Researcher: The target is a probable acetyltransferase from bacteria: MWPVPPTPEPHSVHSLDIETPRLLLHPLQESDAPFILELVNEPAFLANIGDKDVHDLAGARNYIEKGPQASYRQHGHGLLMVALRDNGEPVGICGLVKRDSLPYPDIGYAFLQRHWGRGYASEAGAACLEHGRNALGIICVVGITAPHNQGSIRVLEKLGLVYDRTLDLPGIDGPSLYFVPSGSEPG

The starting binder is: EKEFKSEKEVKEFLLEIAEVYKDYYGVKSFEYEFIPLENGYFFAFKITVNGKPLIKYYFVKNPKKLQ

The two are predicted to dock like this:
């Protein structure tokens, strides 16, 4: 709920909250630690993304502080909590990730398996890309994913990215597929 | 549309947003963090309402720092 009418907001002032028809994306905070603990320890997360070494609530709070929250401070963007707009149920994370090893931010996402197949990743990802362009001035966003992660490949393709090449990235076991915007050259 | 002429003007505007939230929820104060970045400004504020935190995050592009 927004307070009584303030002065108009300039185009250059952007909340990190993002709304879509079904979803609310908001910065991760300490109270989201139980959800993070559940998400990063799901078998599907471990198989597709890897082990974040988060074993309890204290570890989950540290993950939030050192990862997403540090990213917001450093870049003005990062992984956001994705919740259902109608009841506030957390369903996943999604956001623009800046890795030192890549020249452009990449679109990252992970959703609880019970919420797969509903188009949430594509909906959240598209909103993050639009927010990046309009609010942050980020024109080029890439994608990376494990070769066996067919669901992630489909999401990247739905977001308008196309396979470019296979890379080895620091901190990621095995090869990664690298996707770029169709019709543009990431450089 | 308003263009900011200085870092001070950006910070003052963002603090006024936090003041609107503080007054709306009837609390006495807020905590905040303001960080200049290469291409803009990060701002976050936190109020505590009945023991529960409300944290809002903002980014302001710096129109004079075109890349």
């Amino acid at each position: 709920m927004w307070p009584v009418p303030p002065t108009p907001e300039p185009h250059s002032v952007h909340s990190l909250d993002i709304e879509t028809p079904r979803l609310l994306l908001h910065p991760l905070q300490e109270s989201d630690a139980p959800f993070i603990l559940e998400l990063v320890n799901e078998p599907a997360f471990l198989a597709n993304i890897g082990d974040k070494d988060v074993h309890d609530l204290a570890g989950a709070r540290n993950y939030i502080e050192k990862g997403p929250q540090a990213s917001y401070r450093q870049h003005g963007h990062g992984l956001l909590m994705v919740a259902l707009r109608d009841n506030g149920e957390p369903v996943g994370i999604c956001g623009l990730v800046k890795r030192d090893s890549l020249p452009y931010p990449d679109i990252g996402y992970a959703f609880l398996q019970r919420h797969w197949g509903r188009g949430y990743a594509s909906e959240a990802g598209a909103a993050c890309l639009e927010h990046g362009r309009n609010a942050l001035g980020i024109i080029c966003v890439v994608g990376i994913t494990a070769p066996h992660n067919q669901g992630s490949i489909r999401v990247l393709e739905k977001l308008g990215l196309v396979y470019d090449r296979t890379l080895d990235l620091p901190g990621i076991d095995g090869p990664s597929l690298y996707f770029v915007p169709s019709g543009s050259e990431p450089g | 549309e308003k263009e900011f002429k200085s870092e001070k003007e950006v910070k003052e505007f963002l603090l006024e947003i936090a003041e609107v939230y503080k007054d709306y929820y009837g609390v006495k104060s807020f905590e905040y963090e303001f960080i200049p970045l290469e291409n803009g400004y990060f701002f976050a504020f936190k109020i505590t309402v009945n023991g529960k935190p409300l944290i809002k995050y903002y980014f302001v592009k710096n129109p004079k720092k075109l890349q």

Modeller: All structures here are computer models, and the effects on binding are predicted from them rather than measured.

Researcher: What does Phe59→Thr do in the binder's third strand?

Modeller: Predicted affinity is about the same, so the parent keeps Phe59. Threonine preserves the backbone hydrogen bond with target His14 and the contacts with target Gly76 and Leu136, and also touches target Leu16. A bond between backbones needs no particular side chain, which may help explain the tolerance here.

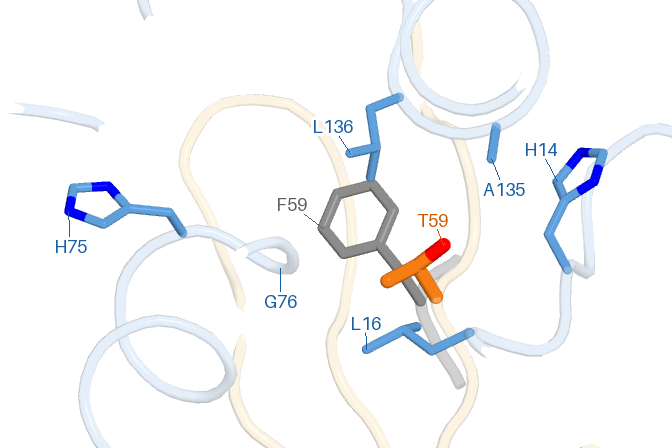
Binder Phe59→Thr near target His14, Leu16, Gly76 and Leu136, with the old side chain gray, the new one orange and target residues blue. Here and below, any dashes link polar atoms that lie close in one sampled model; the text counts only contacts that most of the models share.

Researcher: What about Asn39→Arg, in the loop after the binder's first strand?

Modeller: This variant is predicted to bind more tightly and becomes the parent. Asparagine has no lasting contact with the target, whereas arginine lies against target Ile138. Its longer side chain probably bridges the gap, offering a hydrocarbon stem to that nonpolar residue.

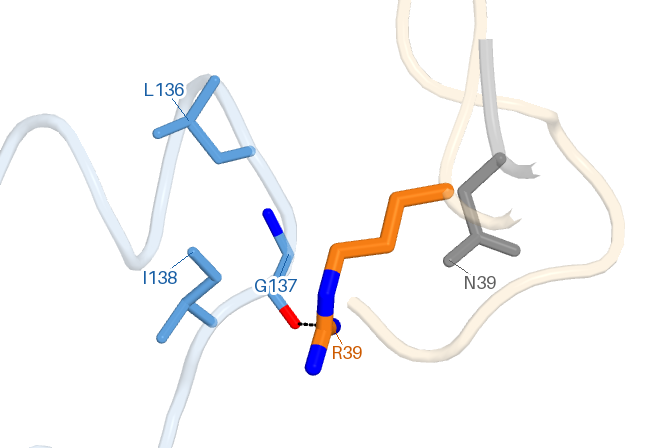
Binder Asn39→Arg beside target Leu136, Gly137 and Ile138.

Researcher: And Leu37→Met, Arg39→Asn and Phe59→Trp together?

Modeller: The combination underperforms in silico and is dropped. On the first strand, methionine touches target Arg73 and Gln74, where leucine touches Gln74 and His75. Asparagine gives up target Ile138, while tryptophan keeps phenylalanine's contacts. Undoing the helpful arginine is a plausible cause, but the other substitutions may contribute.

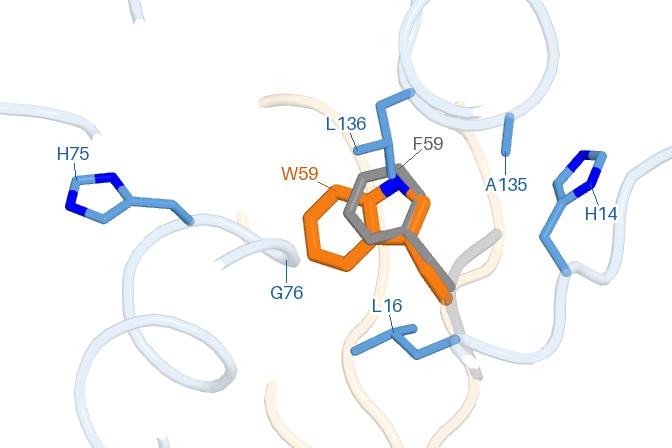
Binder Phe59→Trp with target His14, Gly76 and Leu136.

Researcher: How does Glu33→Ile fare, in the binder's first strand?

Modeller: Predicted binding is essentially unchanged, and Glu33 stays. Both side chains rest against target Arg73. Only glutamate can complement its positive charge, so that attraction seems to offer little advantage over nonpolar contact here.

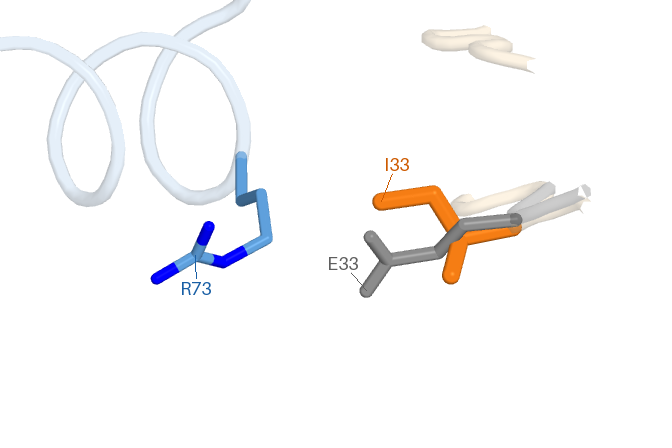
Binder Glu33→Ile next to target Arg73.

Researcher: Suppose Tyr21→Phe in the binder's helix comes with Tyr57→Met and Val60→Ile in its third strand.

Modeller: That variant is level with the parent in silico, so none is kept. Phe21 retains tyrosine's contacts with target Pro5 and Thr7 and adds target Val4. Met57 still meets target Leu16, Pro27 and Tyr72, and Ile60 still meets target Val13. The substitutions could each be neutral, or their effects could cancel.

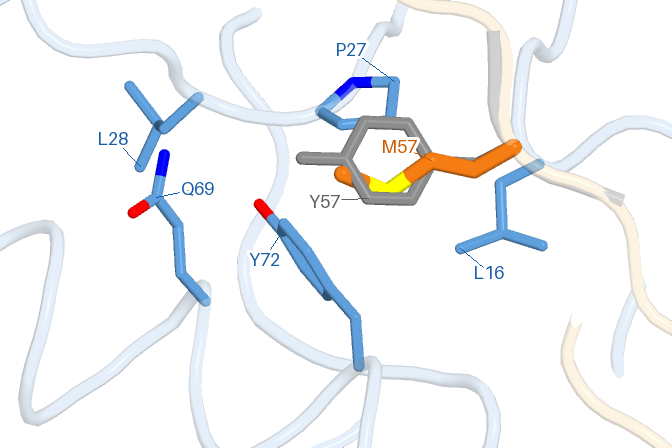
Binder Tyr57→Met among target Leu16, Pro27 and Tyr72.

Researcher: What happens with Ile35→Lys, Pro53→Glu and Phe59→Tyr?

Modeller: Predicted affinity hardly moves, and the parent stands. On the first strand, lysine touches target Arg73 as isoleucine does. On the third, proline only grazes target Trp2 and Gln29, while glutamate makes a backbone hydrogen bond to that glutamine. Tyrosine preserves phenylalanine's contacts. Binder Arg39 loses target Ile138, so gains and losses may balance.

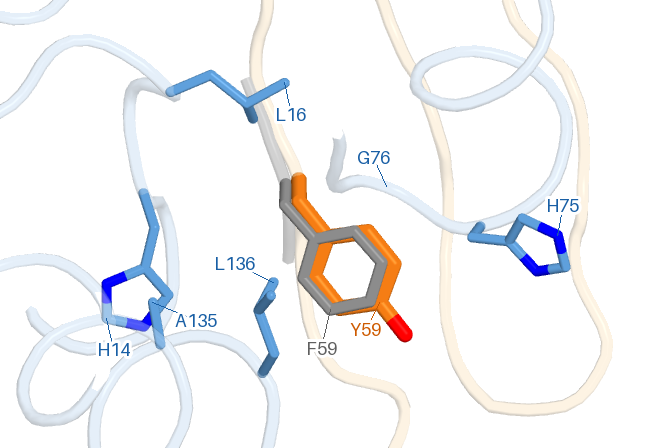
Binder Phe59→Tyr near target His14, Gly76 and Leu136.

Researcher: How about Tyr21→Lys, Lys52→Tyr and Val60→Gly?

Modeller: Predicted affinity is far lower, and the set is discarded. In the parent, Tyr21 contacts target Pro5 and Thr7, Lys52 contacts target Trp2, and Val60 contacts target Val13. The variant cannot be placed reliably, so its contacts are unknown. Removing a ring from the helix or putting flexible glycine in a strand could be costly, but neither is tested alone.

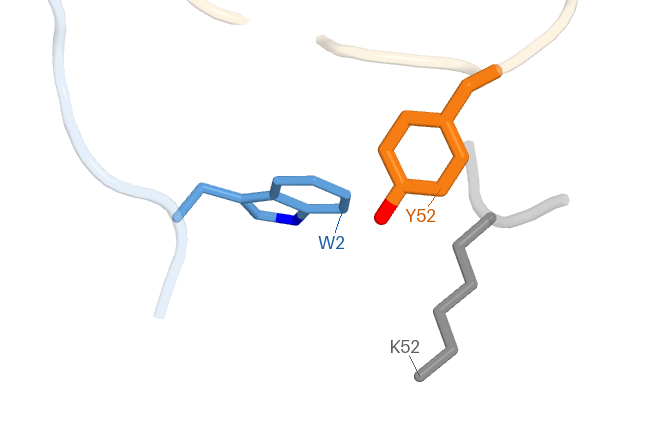
Binder Lys52→Tyr by target Trp2, with the variant overlaid on the parent's pose.

Researcher: What does Tyr57→Met do by itself?

Modeller: It outperforms the parent in silico and is carried forward. Methionine keeps the backbone hydrogen bond with target Leu16 and the contacts with target Leu16, Pro27 and Tyr72, while binder Ile55 now reaches target Gln29. A flexible, nonpolar chain may settle more easily here. Its earlier companions, Phe21 and Ile60, apparently mask the benefit between them.

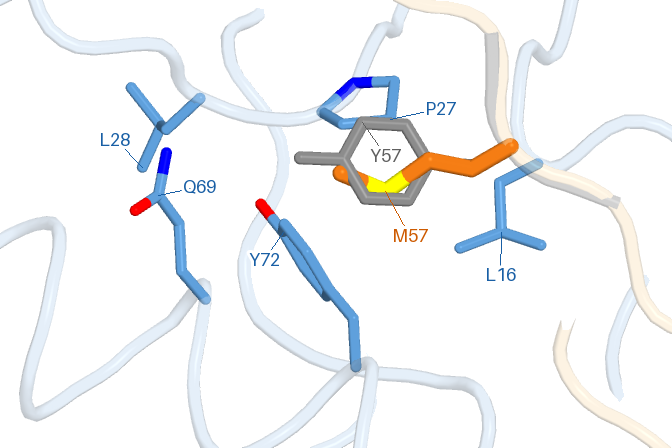
Binder Tyr57→Met with target Leu16, Pro27, Gln69 and Tyr72.

Researcher: And Ile55→Arg, on the same binder strand?

Modeller: The variant is predicted to bind much more weakly, so Ile55 stays. Isoleucine lies against target Gln29, but with arginine no dependable arrangement of the complex emerges. That leaves no new contacts to explain the drop.

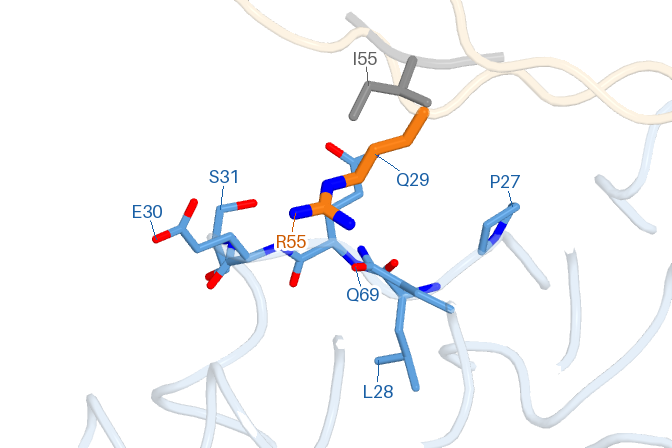
Binder Ile55→Arg near target Gln29 and Glu30, with the variant superimposed on the parent's pose.

Researcher: What comes of Phe13→Tyr in the binder's helix?

Modeller: There is no appreciable change in predicted affinity, and Phe13 remains. Either ring touches target Pro10 and Val13. Tyrosine trades packing against target Pro8 for a hydrogen bond to its backbone. Elsewhere, binder Tyr21 loses target Thr7, and binder Arg39 loses a hydrogen bond to the backbone of target His75, perhaps offsetting the new bond.

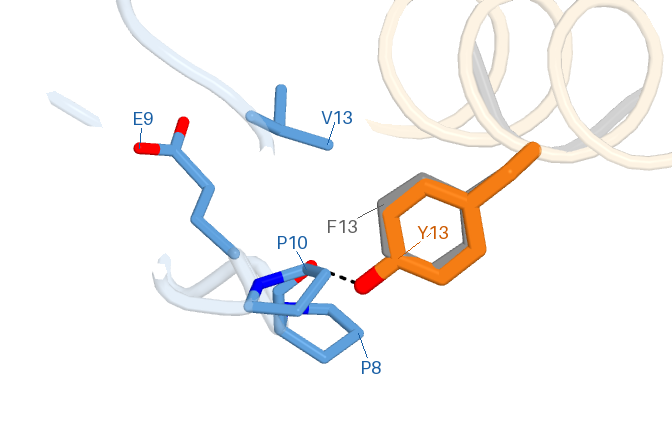
Binder Phe13→Tyr alongside target Pro8, Pro10 and Val13.

Researcher: How does Phe42→Met fare in the binder's second strand?

Modeller: It underperforms by a wide margin in silico and is not adopted. The ring leans on target Tyr72 and Arg73, whereas methionine meets target Leu16 and Gly76. Binder Lys2 loses target Pro10, binder Tyr21 loses target Thr7, and the bond from binder Arg39 to target His75 goes. In this parent, the new contacts seem not to repay those losses.

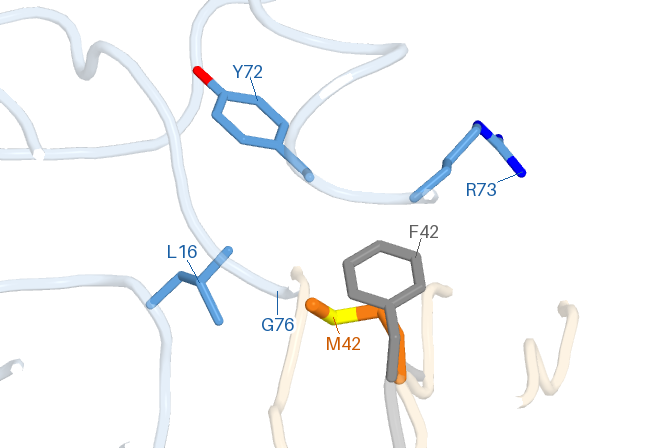
Binder Phe42→Met amid target Leu16, Tyr72, Arg73 and Gly76.

Researcher: What about Leu37→Val in the binder's first strand?

Modeller: Predicted affinity is much lower, so leucine is retained. It nestles against target Gln74 and His75, while the valine variant has no trustworthy placement. Valine is also nonpolar, but is shorter and branches nearer the backbone, suggesting that reach and shape matter here.

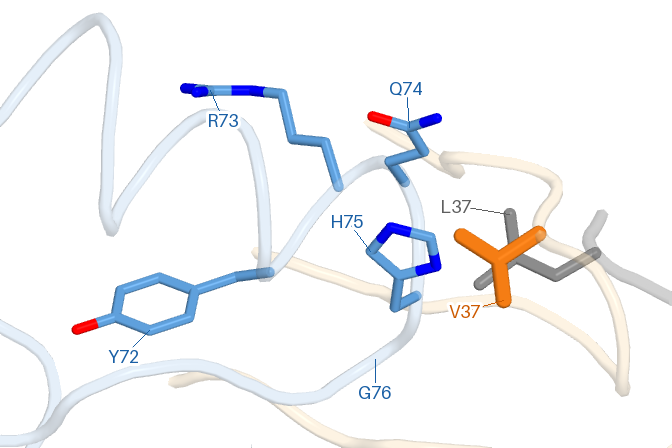
Binder Leu37→Val near target Gln74 and His75, with the variant overlaid on the parent's pose.

Researcher: And Met57→Phe in the binder's third strand?

Modeller: Much weaker binding is predicted, and the parent keeps methionine. Phenylalanine touches the same target residues and preserves the backbone bond with target Leu16. Binder Arg39 loses its bond to target His75, but that also happens with Phe13→Tyr at no net cost. The contacts do not explain this result.

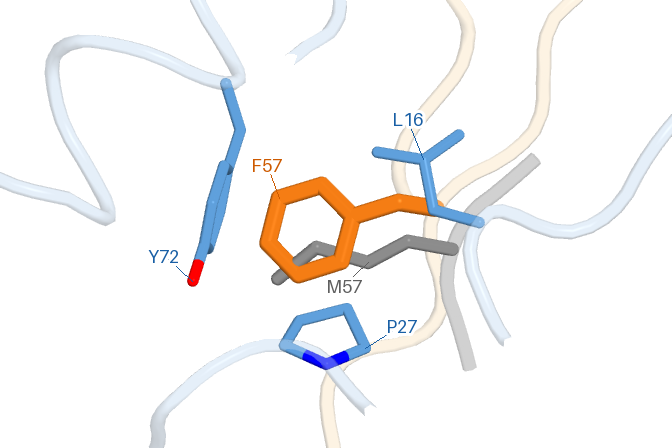
Binder Met57→Phe against target Leu16, Pro27 and Tyr72.

Researcher: What does Phe59→Thr do in the current parent?

Modeller: This time predicted affinity is far lower, so Phe59 stays. The binder shifts on the target. Threonine only brushes target Pro170, losing the backbone bond with target His14 and the contacts with target Gly76 and Leu136. The ring may help hold this parent in place, even though the starting design tolerates its removal.

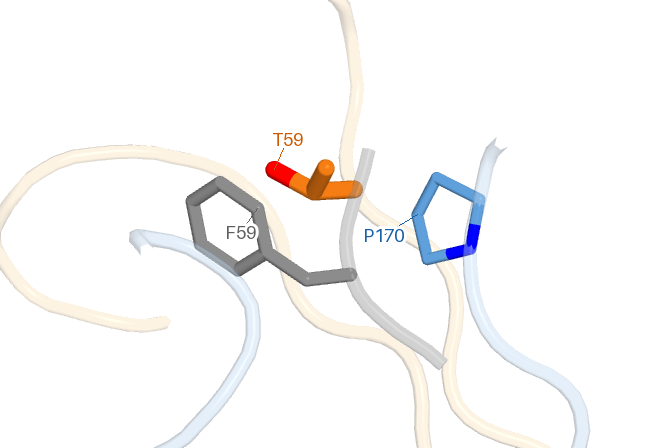
Binder Phe59→Thr and target Pro170, with the parent superimposed on the variant's pose.

Researcher: What happens when Phe42→Met, Ile55→Arg and Met57→Tyr are combined?

Modeller: Predicted affinity is higher, and this variant becomes the parent. Met42 again exchanges target Tyr72 and Arg73 for Leu16 and Gly76. Where isoleucine simply touches target Gln29, Arg55 makes a backbone hydrogen bond to it and a salt bridge with the negatively charged target Glu30. Tyr57 keeps methionine's contacts. Binder Pro53 also gains target Glu30, while binder Phe59 loses target Gly76.

Met42 and Arg55 each fare very poorly alone, and Tyr57 reverses an earlier gain, so the substitutions appear to depend on one another. Perhaps replacing the ring at binder position 42 makes room for tyrosine near target Leu16 and Tyr72, letting the strand present arginine to the glutamate.

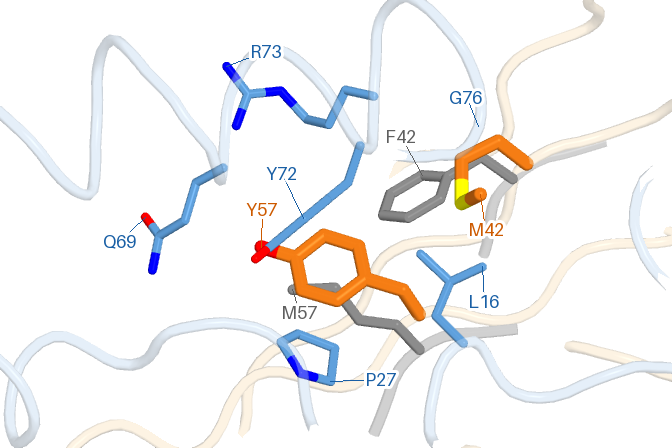
Binder Met57→Tyr and Phe42→Met with target Leu16, Pro27, Tyr72, Arg73 and Gly76.

Researcher: How about Leu37→Lys in this parent?

Modeller: It is predicted to bind far more weakly and is set aside. Lysine replaces leucine's packing against target Gln74 and His75 with hydrogen bonds to the backbone of target Arg73 and Gln74. The binder's helix also loses contacts with target Thr7, Pro8 and Val13. The new bonds probably cannot make up for the lost packing and the cost of drawing a charge out of water.

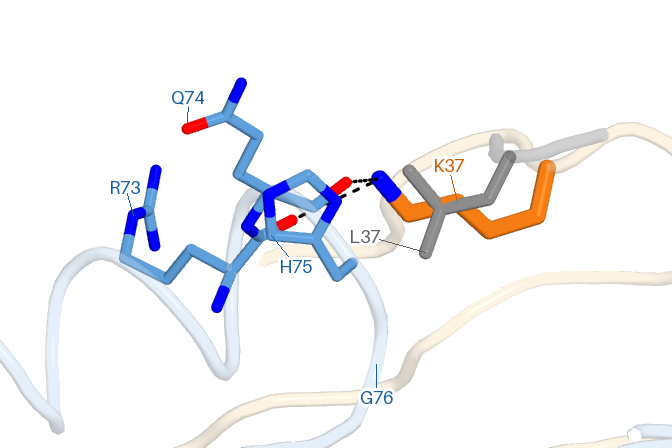
Binder Leu37→Lys beside target Arg73, Gln74 and His75.

Researcher: Which design is best overall?

Modeller: The one carrying Asn39→Arg, Phe42→Met and Ile55→Arg, with position 57 back at tyrosine. Its predicted affinity is far higher than the starting binder's, and its interface is modelled with confidence.

Its sequence is: EKEFKSEKEVKEFLLEIAEVYKDYYGVKSFEYEFIPLERGYMFAFKITVNGKPLRKYYFVKNPKKLQ

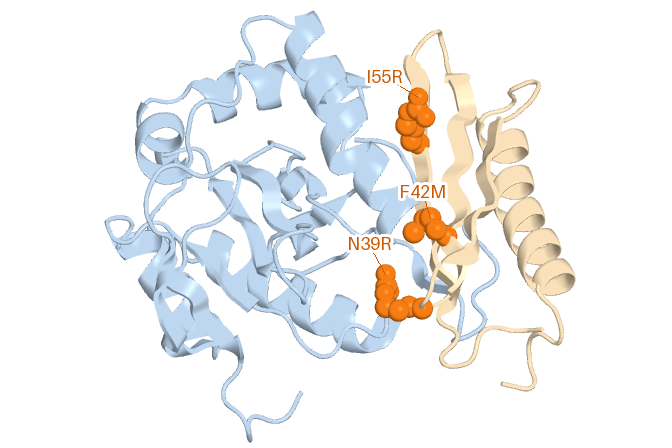
The final complex, with the target pale blue, the binder pale orange and side chains that differ from the start as orange spheres.

Researcher: So what does this target want from a binder?

Modeller: The predictions favor a binder strand that pairs with the backbone of target His14 and Leu16 through Phe59 and Tyr57, whose rings cover target Leu136, Leu16, Pro27 and Tyr72. Aromatic residues on the binder's helix, Phe13, Tyr21, Tyr24 and Tyr25, line the target's proline-rich amino terminus, and binder Val60 adds nonpolar contact with target Val13.

Around these, they favor leucine at binder position 37 against target Gln74 and His75, and arginine at 39, reaching target Ile138 and the backbone of target His75 and Leu136. Binder Arg55 suits target Glu30 when accompanied by Met42 and Tyr57; with Phe42 and Ile55, methionine is preferred at 57.

They disfavor valine or lysine at binder position 37, phenylalanine at 57, Met42 or Arg55 introduced alone, and the combination of Lys21, Tyr52 and Gly60. Threonine at 59 is risky, tolerated in one parent and very costly in another, so each side chain is best judged together with its neighbors.